Engineer: The target is deoxyxylulose-5-phosphate synthase from Streptomyces, possibly just one domain of it: MPPVRFHDPGLICHDFAGSVLVRCPRCDRIAHHERRAPAGPRVICRSCGLCRSPDSRSWPGLWLETRTRHGELWAYNLAHLDLIRRFVAADLRERDPWYEDGRKMTAVGRLPAWIKSAKNRAEVLRAIDRMRASVIAG

The starting minibinder is: NAMEEIFEFFLMEVMFNKKFSSDRKEEFARKAEKIRAKYDSGEYSDKEAIEKLYKLLRKKGNKDYSEDEMFELFERLQ

Predicted starting complex, target first:
């Protein structure tokens, strides 16, 4: 089998911040924090109909967030989680040669060492797959 | 504009971070609003506001970024 390669696209975490999967503060089902909604940022839940401005006193939690024995594994949305999964699953991790010293600031470059470790690959992939499955169930 | 992205970046780095308690998140939001007000009034330049937000984030225990890495990140957000 040829090795699976990963090419870092250079995206930072904030590039995924436009639409964030969150836990609805009213019904606890899957909802969205939409940063660029017409009247400003909104938490929108299709299950219960909630649509309100986020409040620093009751900010919704991430939907894609799980604790492991090594620390927290989280993502803003499925595209962000998929990027992390492709990085973790890859045998060879290649960066675009045009990147400068800032490449360690990318979404995958900033991942904690335990997520990057080959020793933990299977465990991390299982956690990611459980998180992906939760969006379908949610 | 770029400064709106920077203010939102700092807010999201705290508000979605499970390691901060609700009290710490609320305190950060309140202090960040004061920094934003001084920026909007012209009292703070772009760089001064960014430095104040960085120090606030660092003071609250977020050590994910060095100062050099933070400046690099802000250039990318602009």
């Amino acid at each position: 089998m040829p090795p699976v390669r990963f090419h870092d696209p250079g995206l930072i975490c904030h590039d995924f911040a436009g639409s964030v999967l969150v836990r609805c503060p009213r019904c606890d089902r899957i909802a969205h924090h939409e940063r660029r909604a017409p009247a400003g940022p909104r938490v929108i839940c299709r299950s219960c109909g909630l649509c309100r401005s986020p409040d620093s006193r009751s900010w919704p939690g991430l939907w894609l967030e799980t604790r492991t024995r090594h620390g927290e594994l989280w993502a803003y949305n499925l595209a962000h989680l998929d990027l992390i999964r492709r990085f973790v699953a890859a045998d060879l991790r290649e960066r675009d040669p045009w990147y400068e010293d800032g490449r360690k600031m990318t979404a995958v470059g900033r991942l904690p060492a335990w997520i990057k470790s080959a020793k933990n690959r299977a465990e991390v992939l299982r956690a990611i797959d459980r998180m992906r499955a939760s969006v379908i169930a949610g | 504009n770029a400064m709106e992205e920077i203010f939102e970046f700092f807010l999201m780095e705290v508000m979605f971070n499970k390691k901060f308690s609700s009290d710490r998140k609320e305190e950060f939001a309140r202090k960040a609003e004061k920094i934003r007000a001084k920026y909007d009034s012209g009292e703070y330049s772009d760089k001064e506001a960014i430095e104040k937000l960085y120090k606030l984030l660092r003071k609250k225990g977020n050590k994910d970024y060095s100062e050099d890495e933070m400046f690099e990140l802000f250039e990318r957000l602009q």

What does the site look like?

Analyst: The structures we discuss are computed, and every change in binding is a prediction, with nothing measured. The binder's first helix lies across the target's H14, A17 and R35 and reaches a largely hydrophobic patch around V20, V22, W59, L62 and Y76. Its fourth helix and the preceding loop meet the target's I12, H14, M105 and R110.

Engineer: The first round makes L11F and F16H in the binder's first helix. L11 rests against the target's W59, and F16 sits among its V20, V22, H33, W59, L62 and Y76. What happens?

Analyst: The pair is expected to hurt binding. F11 adds the target's S56, while H16 hydrogen-bonds to W59 but loses V20, V22 and H33. A smaller, polar ring probably suits that hydrophobic patch poorly.

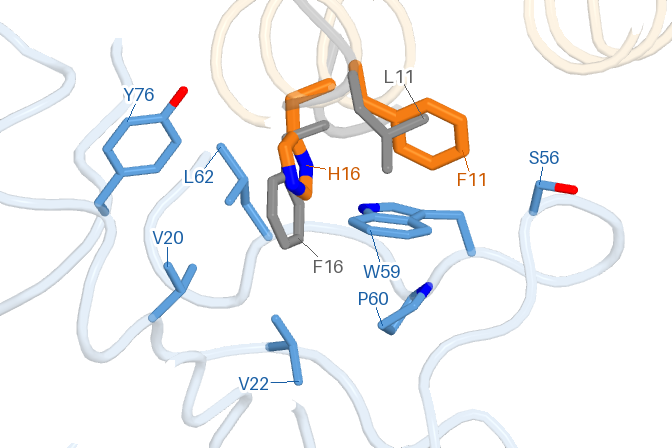
F16H and L11F near the target's V20, V22, S56 and W59, with old side chains gray, new ones orange and target residues blue. The close-ups each come from a single predicted structure, whose polar contacts are dashed; only those that persist from model to model count as bonds in the text.

Engineer: What about M12L with D64W? M12, in the first helix, contacts the target's A17, R35 and Y76, and the loop residue D64 just grazes its R110.

Analyst: These are expected to help, and the design becomes the current lead. L12 lies against the target's W59, and W64 makes a backbone hydrogen bond with R110. Leucine is less flexible than methionine and tryptophan offers a broad surface, but either could be responsible.

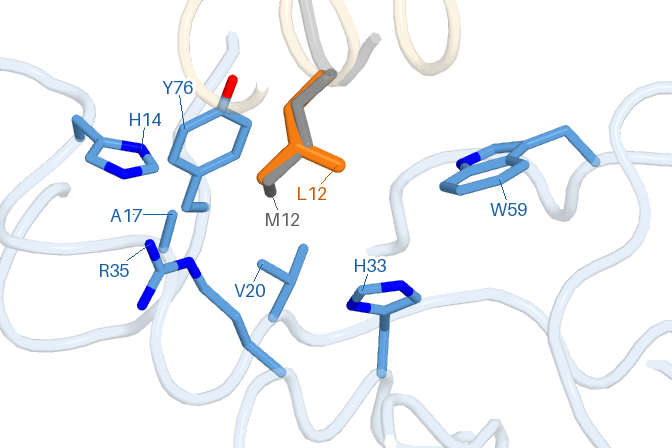
M12L among the target's A17, R35, W59 and Y76.

Engineer: Next come E5D and A32N. E5, in the first helix, hydrogen-bonds to the target's H14 and forms a salt bridge with its R35. A32, in the second, has no lasting contact.

Analyst: No real change is expected, so the current lead stands. D5 leans on H14 without either polar link, and N32 stays off the target. A new salt bridge between the binder's E26 and the target's R57 may compensate.

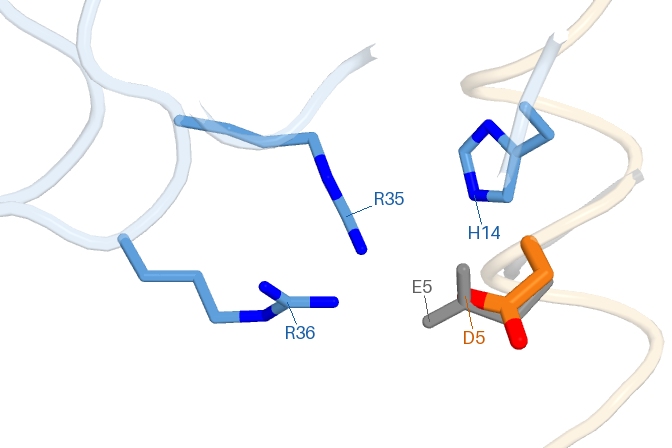
E5D beside the target's H14, R35 and R36.

Engineer: And K18L with E72K? The binder's loop residue K18 touches the target's E65 and pairs with the target's E72. The binder's own E72, in the fourth helix, pairs with the target's R103.

Analyst: Here the mutations are expected to hurt. L18 loses hold of the target, and K72 only brushes its D101 and G102. Giving up both charge pairs is a plausible cause, even though the binder's K19 takes over the target's E72.

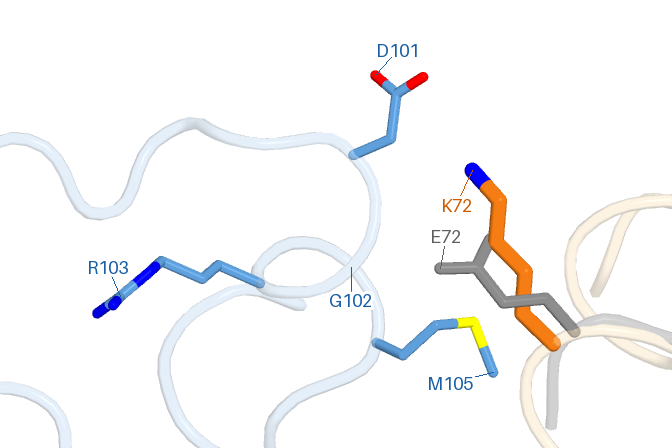
The binder's E72K near the target's D101, G102 and R103.

Engineer: E5D returns, now with K60Y. E5 still engages the target's H14 and R35, while K60, in the third helix, makes no regular contact.

Analyst: This combination is expected to help, and the current lead now carries M12L, D64W, E5D and K60Y. D5 hydrogen-bonds to H14, makes a backbone hydrogen bond with R35, and forms salt bridges with the target's R35 and R36. The binder's F9 gains the target's C13 and A17, so the helix may seat more snugly. Y60 stays off the target, and since E5D brought no gain alongside A32N, it cannot take sole credit.

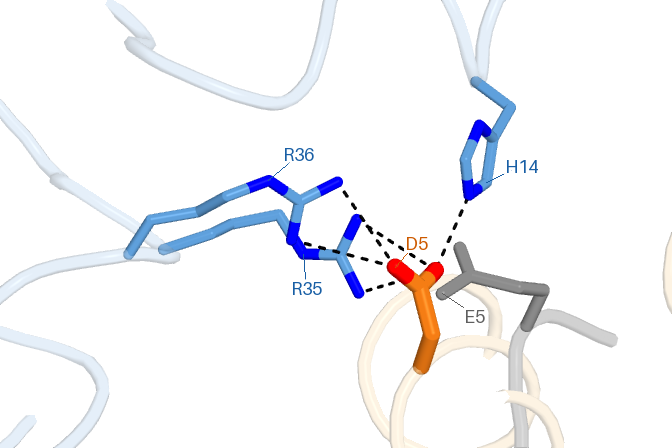
E5D with the target's H14, R35 and R36.

Engineer: How do I6V and W64L fare? I6, in the first helix, keeps clear of the target, and W64 now lies against the target's R110.

Analyst: They are expected to hurt. V6 also keeps clear, and L64 makes a backbone hydrogen bond with R110. Leucine may miss the ring's broad contact with arginine, though the binder's D5 also loses its hydrogen bonds.

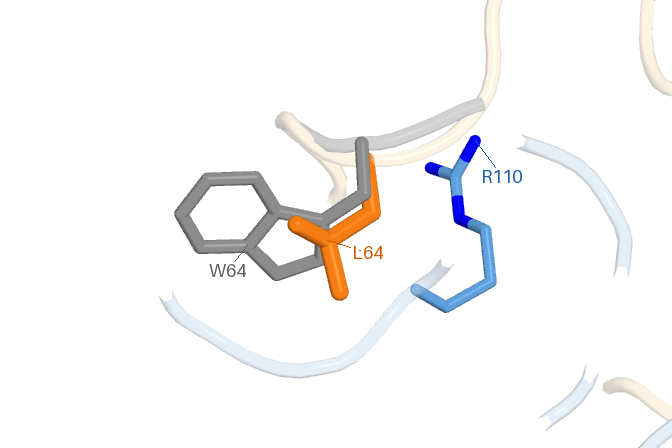
W64L by the target's R110, with the old binder laid onto the new pose.

Engineer: Take E33Q and R36T, both in the binder's second helix. Neither original residue holds a contact with the target.

Analyst: The changes are expected to hurt, although neither new residue engages the target. The binder's D5 loses its hydrogen bonds and F9 leaves the target's C13. An indirect effect on the fold is possible, but local contacts don't explain it.

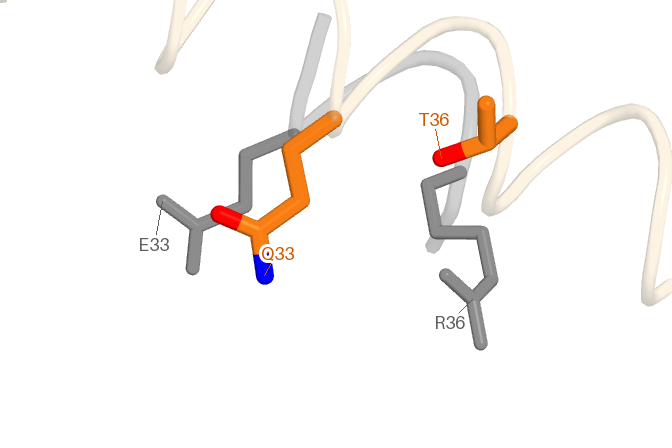
The binder's E33Q and R36T, with no target residue close enough to draw.

Engineer: Now L12P and L77V. In the current lead, L12 touches the target's A17, R35 and Y76, and L77, at the end of the fourth helix, meets its H14.

Analyst: That is expected to hurt badly. P12 keeps A17 and Y76 but loses R35, and V77 no longer reaches the target. Proline lacks the backbone hydrogen a helix needs, so it likely distorts the main binding helix, with the shorter valine perhaps adding to the cost.

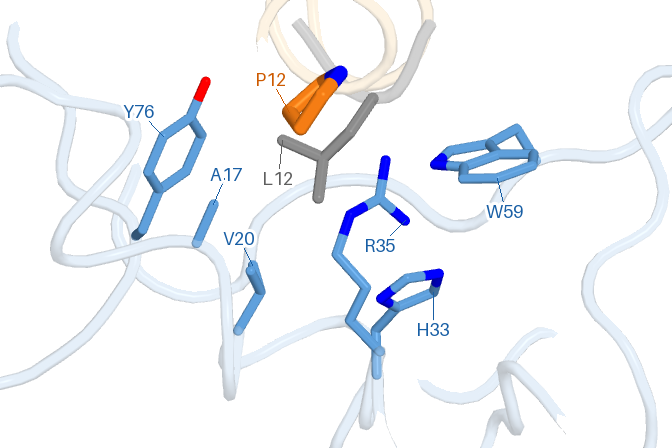
L12P near the target's A17, R35 and Y76.

Engineer: What of F9Y with L77F? F9, in the first helix, nestles against the target's C13, H14 and A17, and L77 also touches H14.

Analyst: Both side chains grow, and together they are expected to hurt. Y9 keeps H14 and hydrogen-bonds to the target's R110 but leaves C13 and A17, while F77 moves to the target's I12. The hydroxyl may draw the ring away from its seat.

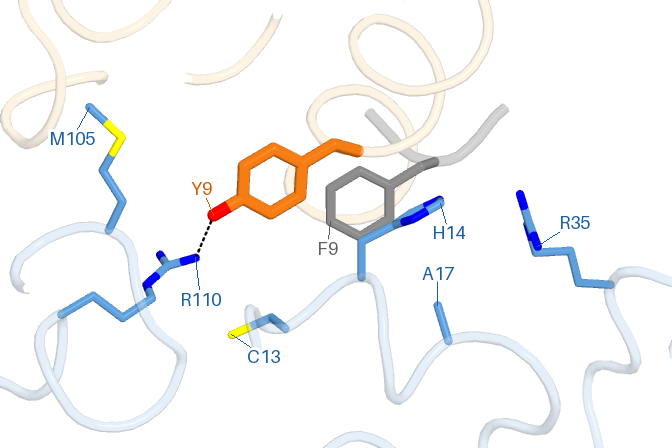
F9Y among the target's C13, H14, A17 and R110.

Engineer: E72Q and R76M both fall in the binder's fourth helix. Its E72 has no persistent contact at this point, and R76 only skims the target's I12.

Analyst: Removing these charges is expected to hurt. Q72 grazes the target's K104, and M76 settles against its G102 and M105. That added contact may not make up for the binder's D5 losing its hydrogen bonds and one salt bridge.

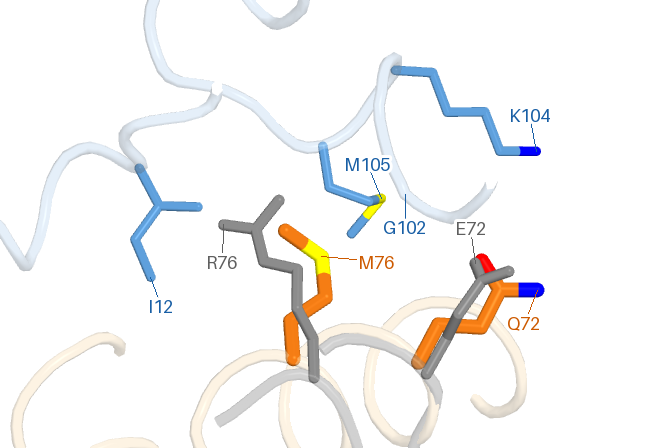
R76M and E72Q near the target's I12, G102, K104 and M105, with the old binder laid onto the new pose.

Engineer: Consider F16L and L73Q. F16 is surrounded by the target's V20, V22, H33, W59, P60 and L62. L73, in the fourth helix, touches its I12 and H14.

Analyst: The substitutions are expected to hurt. L16 reaches only the target's L62 and Y76, and Q73 trades its nonpolar contacts for a hydrogen bond to H14. Leucine is hydrophobic but seems too small to span this patch.

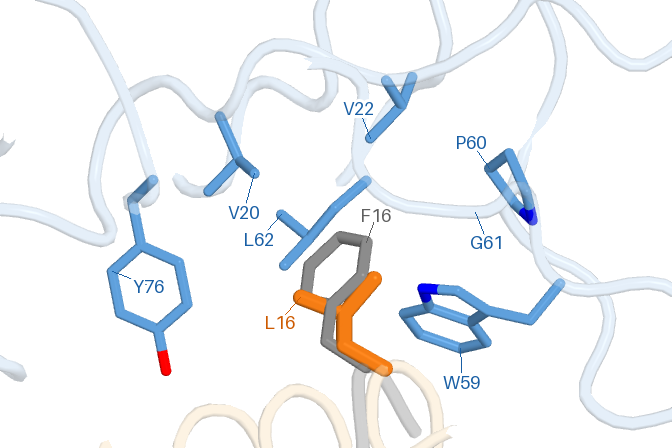
F16L facing the target's V20, V22, W59, L62 and Y76.

Engineer: And F9I with K25R? F9 covers the target's C13, H14 and A17, while K25, in the second helix, just brushes its S56.

Analyst: This round is expected to hurt. I9 retains only H14, and R25 lightly touches the target's S56 and W59. A short, branched side chain probably cannot cover what the flat ring does.

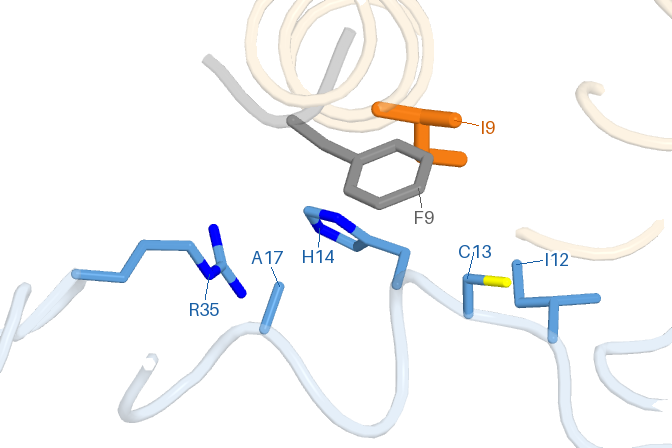
F9I beside the target's C13, H14 and A17.

Engineer: Then there are D5A and F9Q. D5 bonds with the target's H14, R35 and R36, next to F9 on its C13, H14 and A17.

Analyst: Together they are expected to hurt. The binder sits differently, with A5 merely touching H14 and Q9 hydrogen-bonding to the backbone of C13 and H14. Those bonds apparently cannot replace the ring and the salt bridges together.

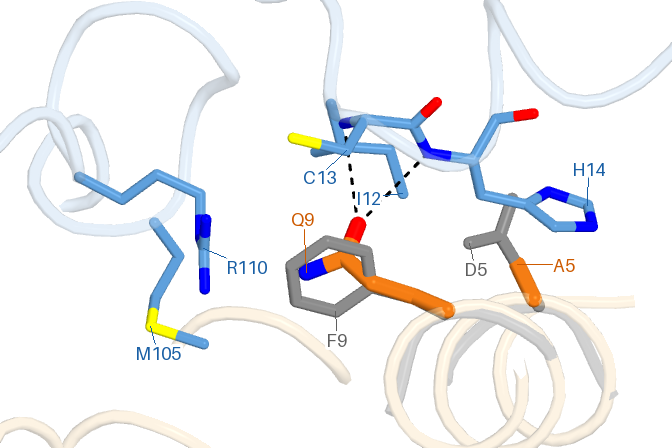
F9Q and D5A near the target's C13 and H14, with the old binder laid onto the new pose.

Engineer: How about M15A and K25F? M15, in the first helix, lies against the target's S56 and W59, and K25 is at the fringe of S56.

Analyst: The swap is expected to hurt. A15 keeps only W59, while F25 touches both. A ring reaching from the second helix may be a poor substitute for methionine, and the binder's E13 also loses its salt bridge to the target's R110.

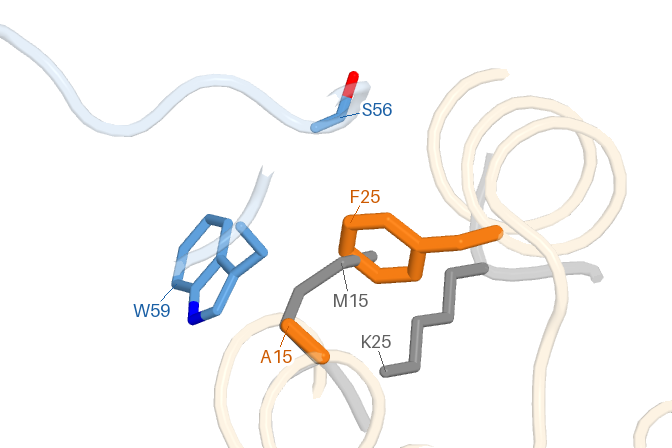
M15A and K25F by the target's S56 and W59.

Engineer: Next are E26D and E69K. E26, in the second helix, rests on the target's R57, and E69, in the fourth, on its M105.

Analyst: They are expected to hurt, despite keeping both contacts. D26 adds a hydrogen bond to the target's S56, and K69 pairs with its D101 and touches R103. Lysine among nearby arginines could be unfavorable, and the binder's D5 loses bonds, but the cause is unclear.

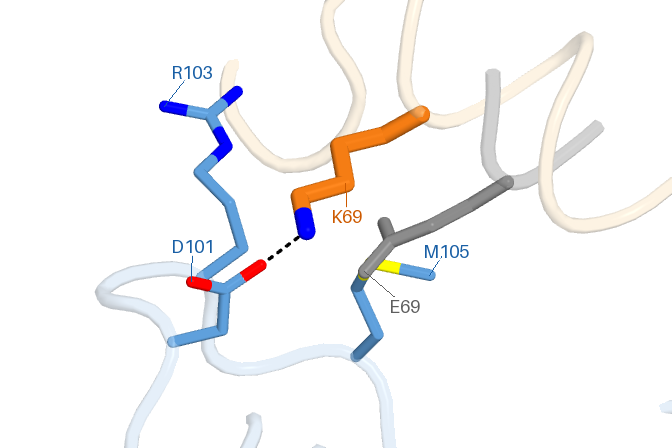
E69K near the target's D101, R103 and M105.

Engineer: F9Y appears again, with L12S. F9 contacts the target's C13, H14 and A17, and L12 its A17, R35 and Y76.

Analyst: This pairing is expected to hurt. S12 only grazes the target's W59, while Y9 leaves C13, spreads onto R35 and Y76, and hydrogen-bonds to the latter. Tyrosine seems to move into the space leucine vacates without making up for its loss.

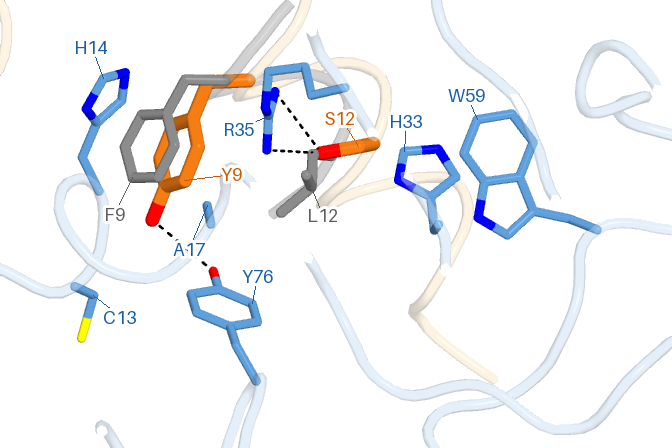
F9Y and L12S among the target's C13, A17, R35, W59 and Y76.

Engineer: What about D5Y and E13I? D5 engages the target's H14, R35 and R36. E13, also in the first helix, hydrogen-bonds to its Y76 and pairs with its R110.

Analyst: Binding is expected to stay about level, and the current lead is kept. Y5 lies against the target's I12 and H14 and hydrogen-bonds to its D15, while I13 touches its W74. These contacts may offset the lost salt bridges, which suggests neither acid is indispensable.

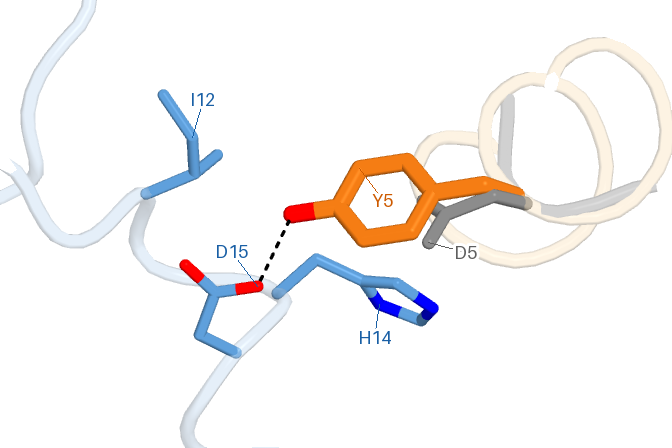
D5Y near the target's I12, H14 and D15, with the old binder laid onto the new pose.

Engineer: And F16I with L77I? F16 fills the target's patch around V20, V22, W59 and L62, and L77 touches its H14.

Analyst: These are expected to hurt. I77 keeps H14, but I16 holds only L62. Like histidine and leucine, isoleucine probably leaves too much of the patch uncovered.

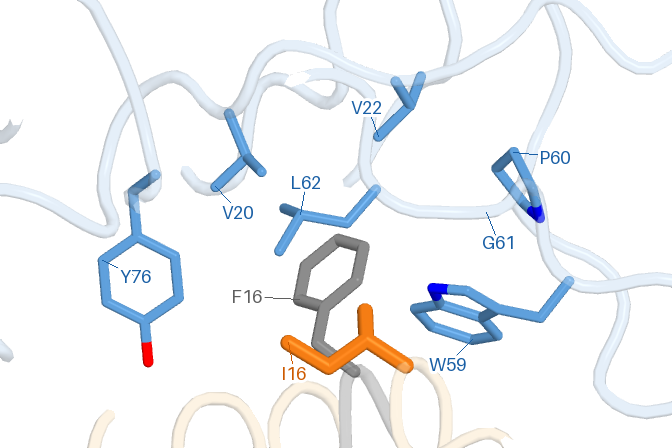
F16I facing the target's V20, V22, W59 and L62.

Engineer: Which design comes out best overall?

Analyst: The one from the fifth round, carrying E5D, M12L, K60Y and D64W. It is predicted to bind far better than the start, with a confidently modelled interface. Its sequence is: NAMEDIFEFFLLEVMFNKKFSSDRKEEFARKAEKIRAKYDSGEYSDKEAIEKLYKLLRKYGNKWYSEDEMFELFERLQ

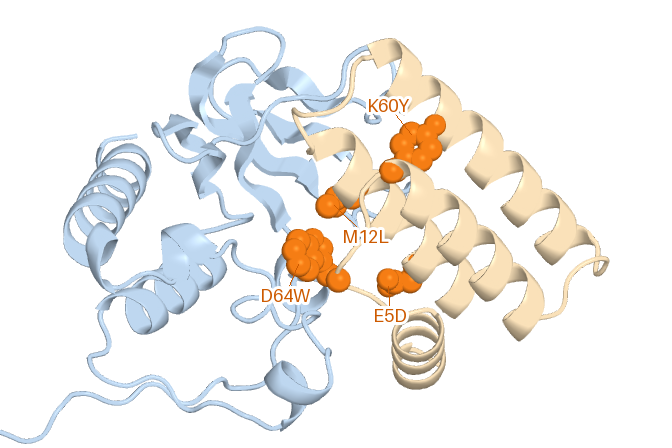
The final complex, with the target pale blue, the binder pale orange and side chains that differ from the start as orange spheres.

Engineer: So what does this target want from a binder?

Analyst: Mutations came in pairs, so single positions are inferences. The predictions favor an unbroken first helix with phenylalanine at 9, against the target's C13, H14 and A17, and at 16, in its patch around V20, V22 and W59. Every design replacing either fares worse. They also favor leucine at 12 and methionine at 15, with support from tryptophan at 64 beside the target's R110 and leucines at 73 and 77 by its H14.

Acids at binder positions 5, 8 and 13 suit the target's arginines, though the bonds from 5 are easily disturbed, and tyrosine there is tolerated alongside isoleucine at 13. The predictions argue against proline in the first helix, smaller or more polar residues at its hydrophobic positions, and trading a well-fitted nonpolar contact for a hydrogen bond.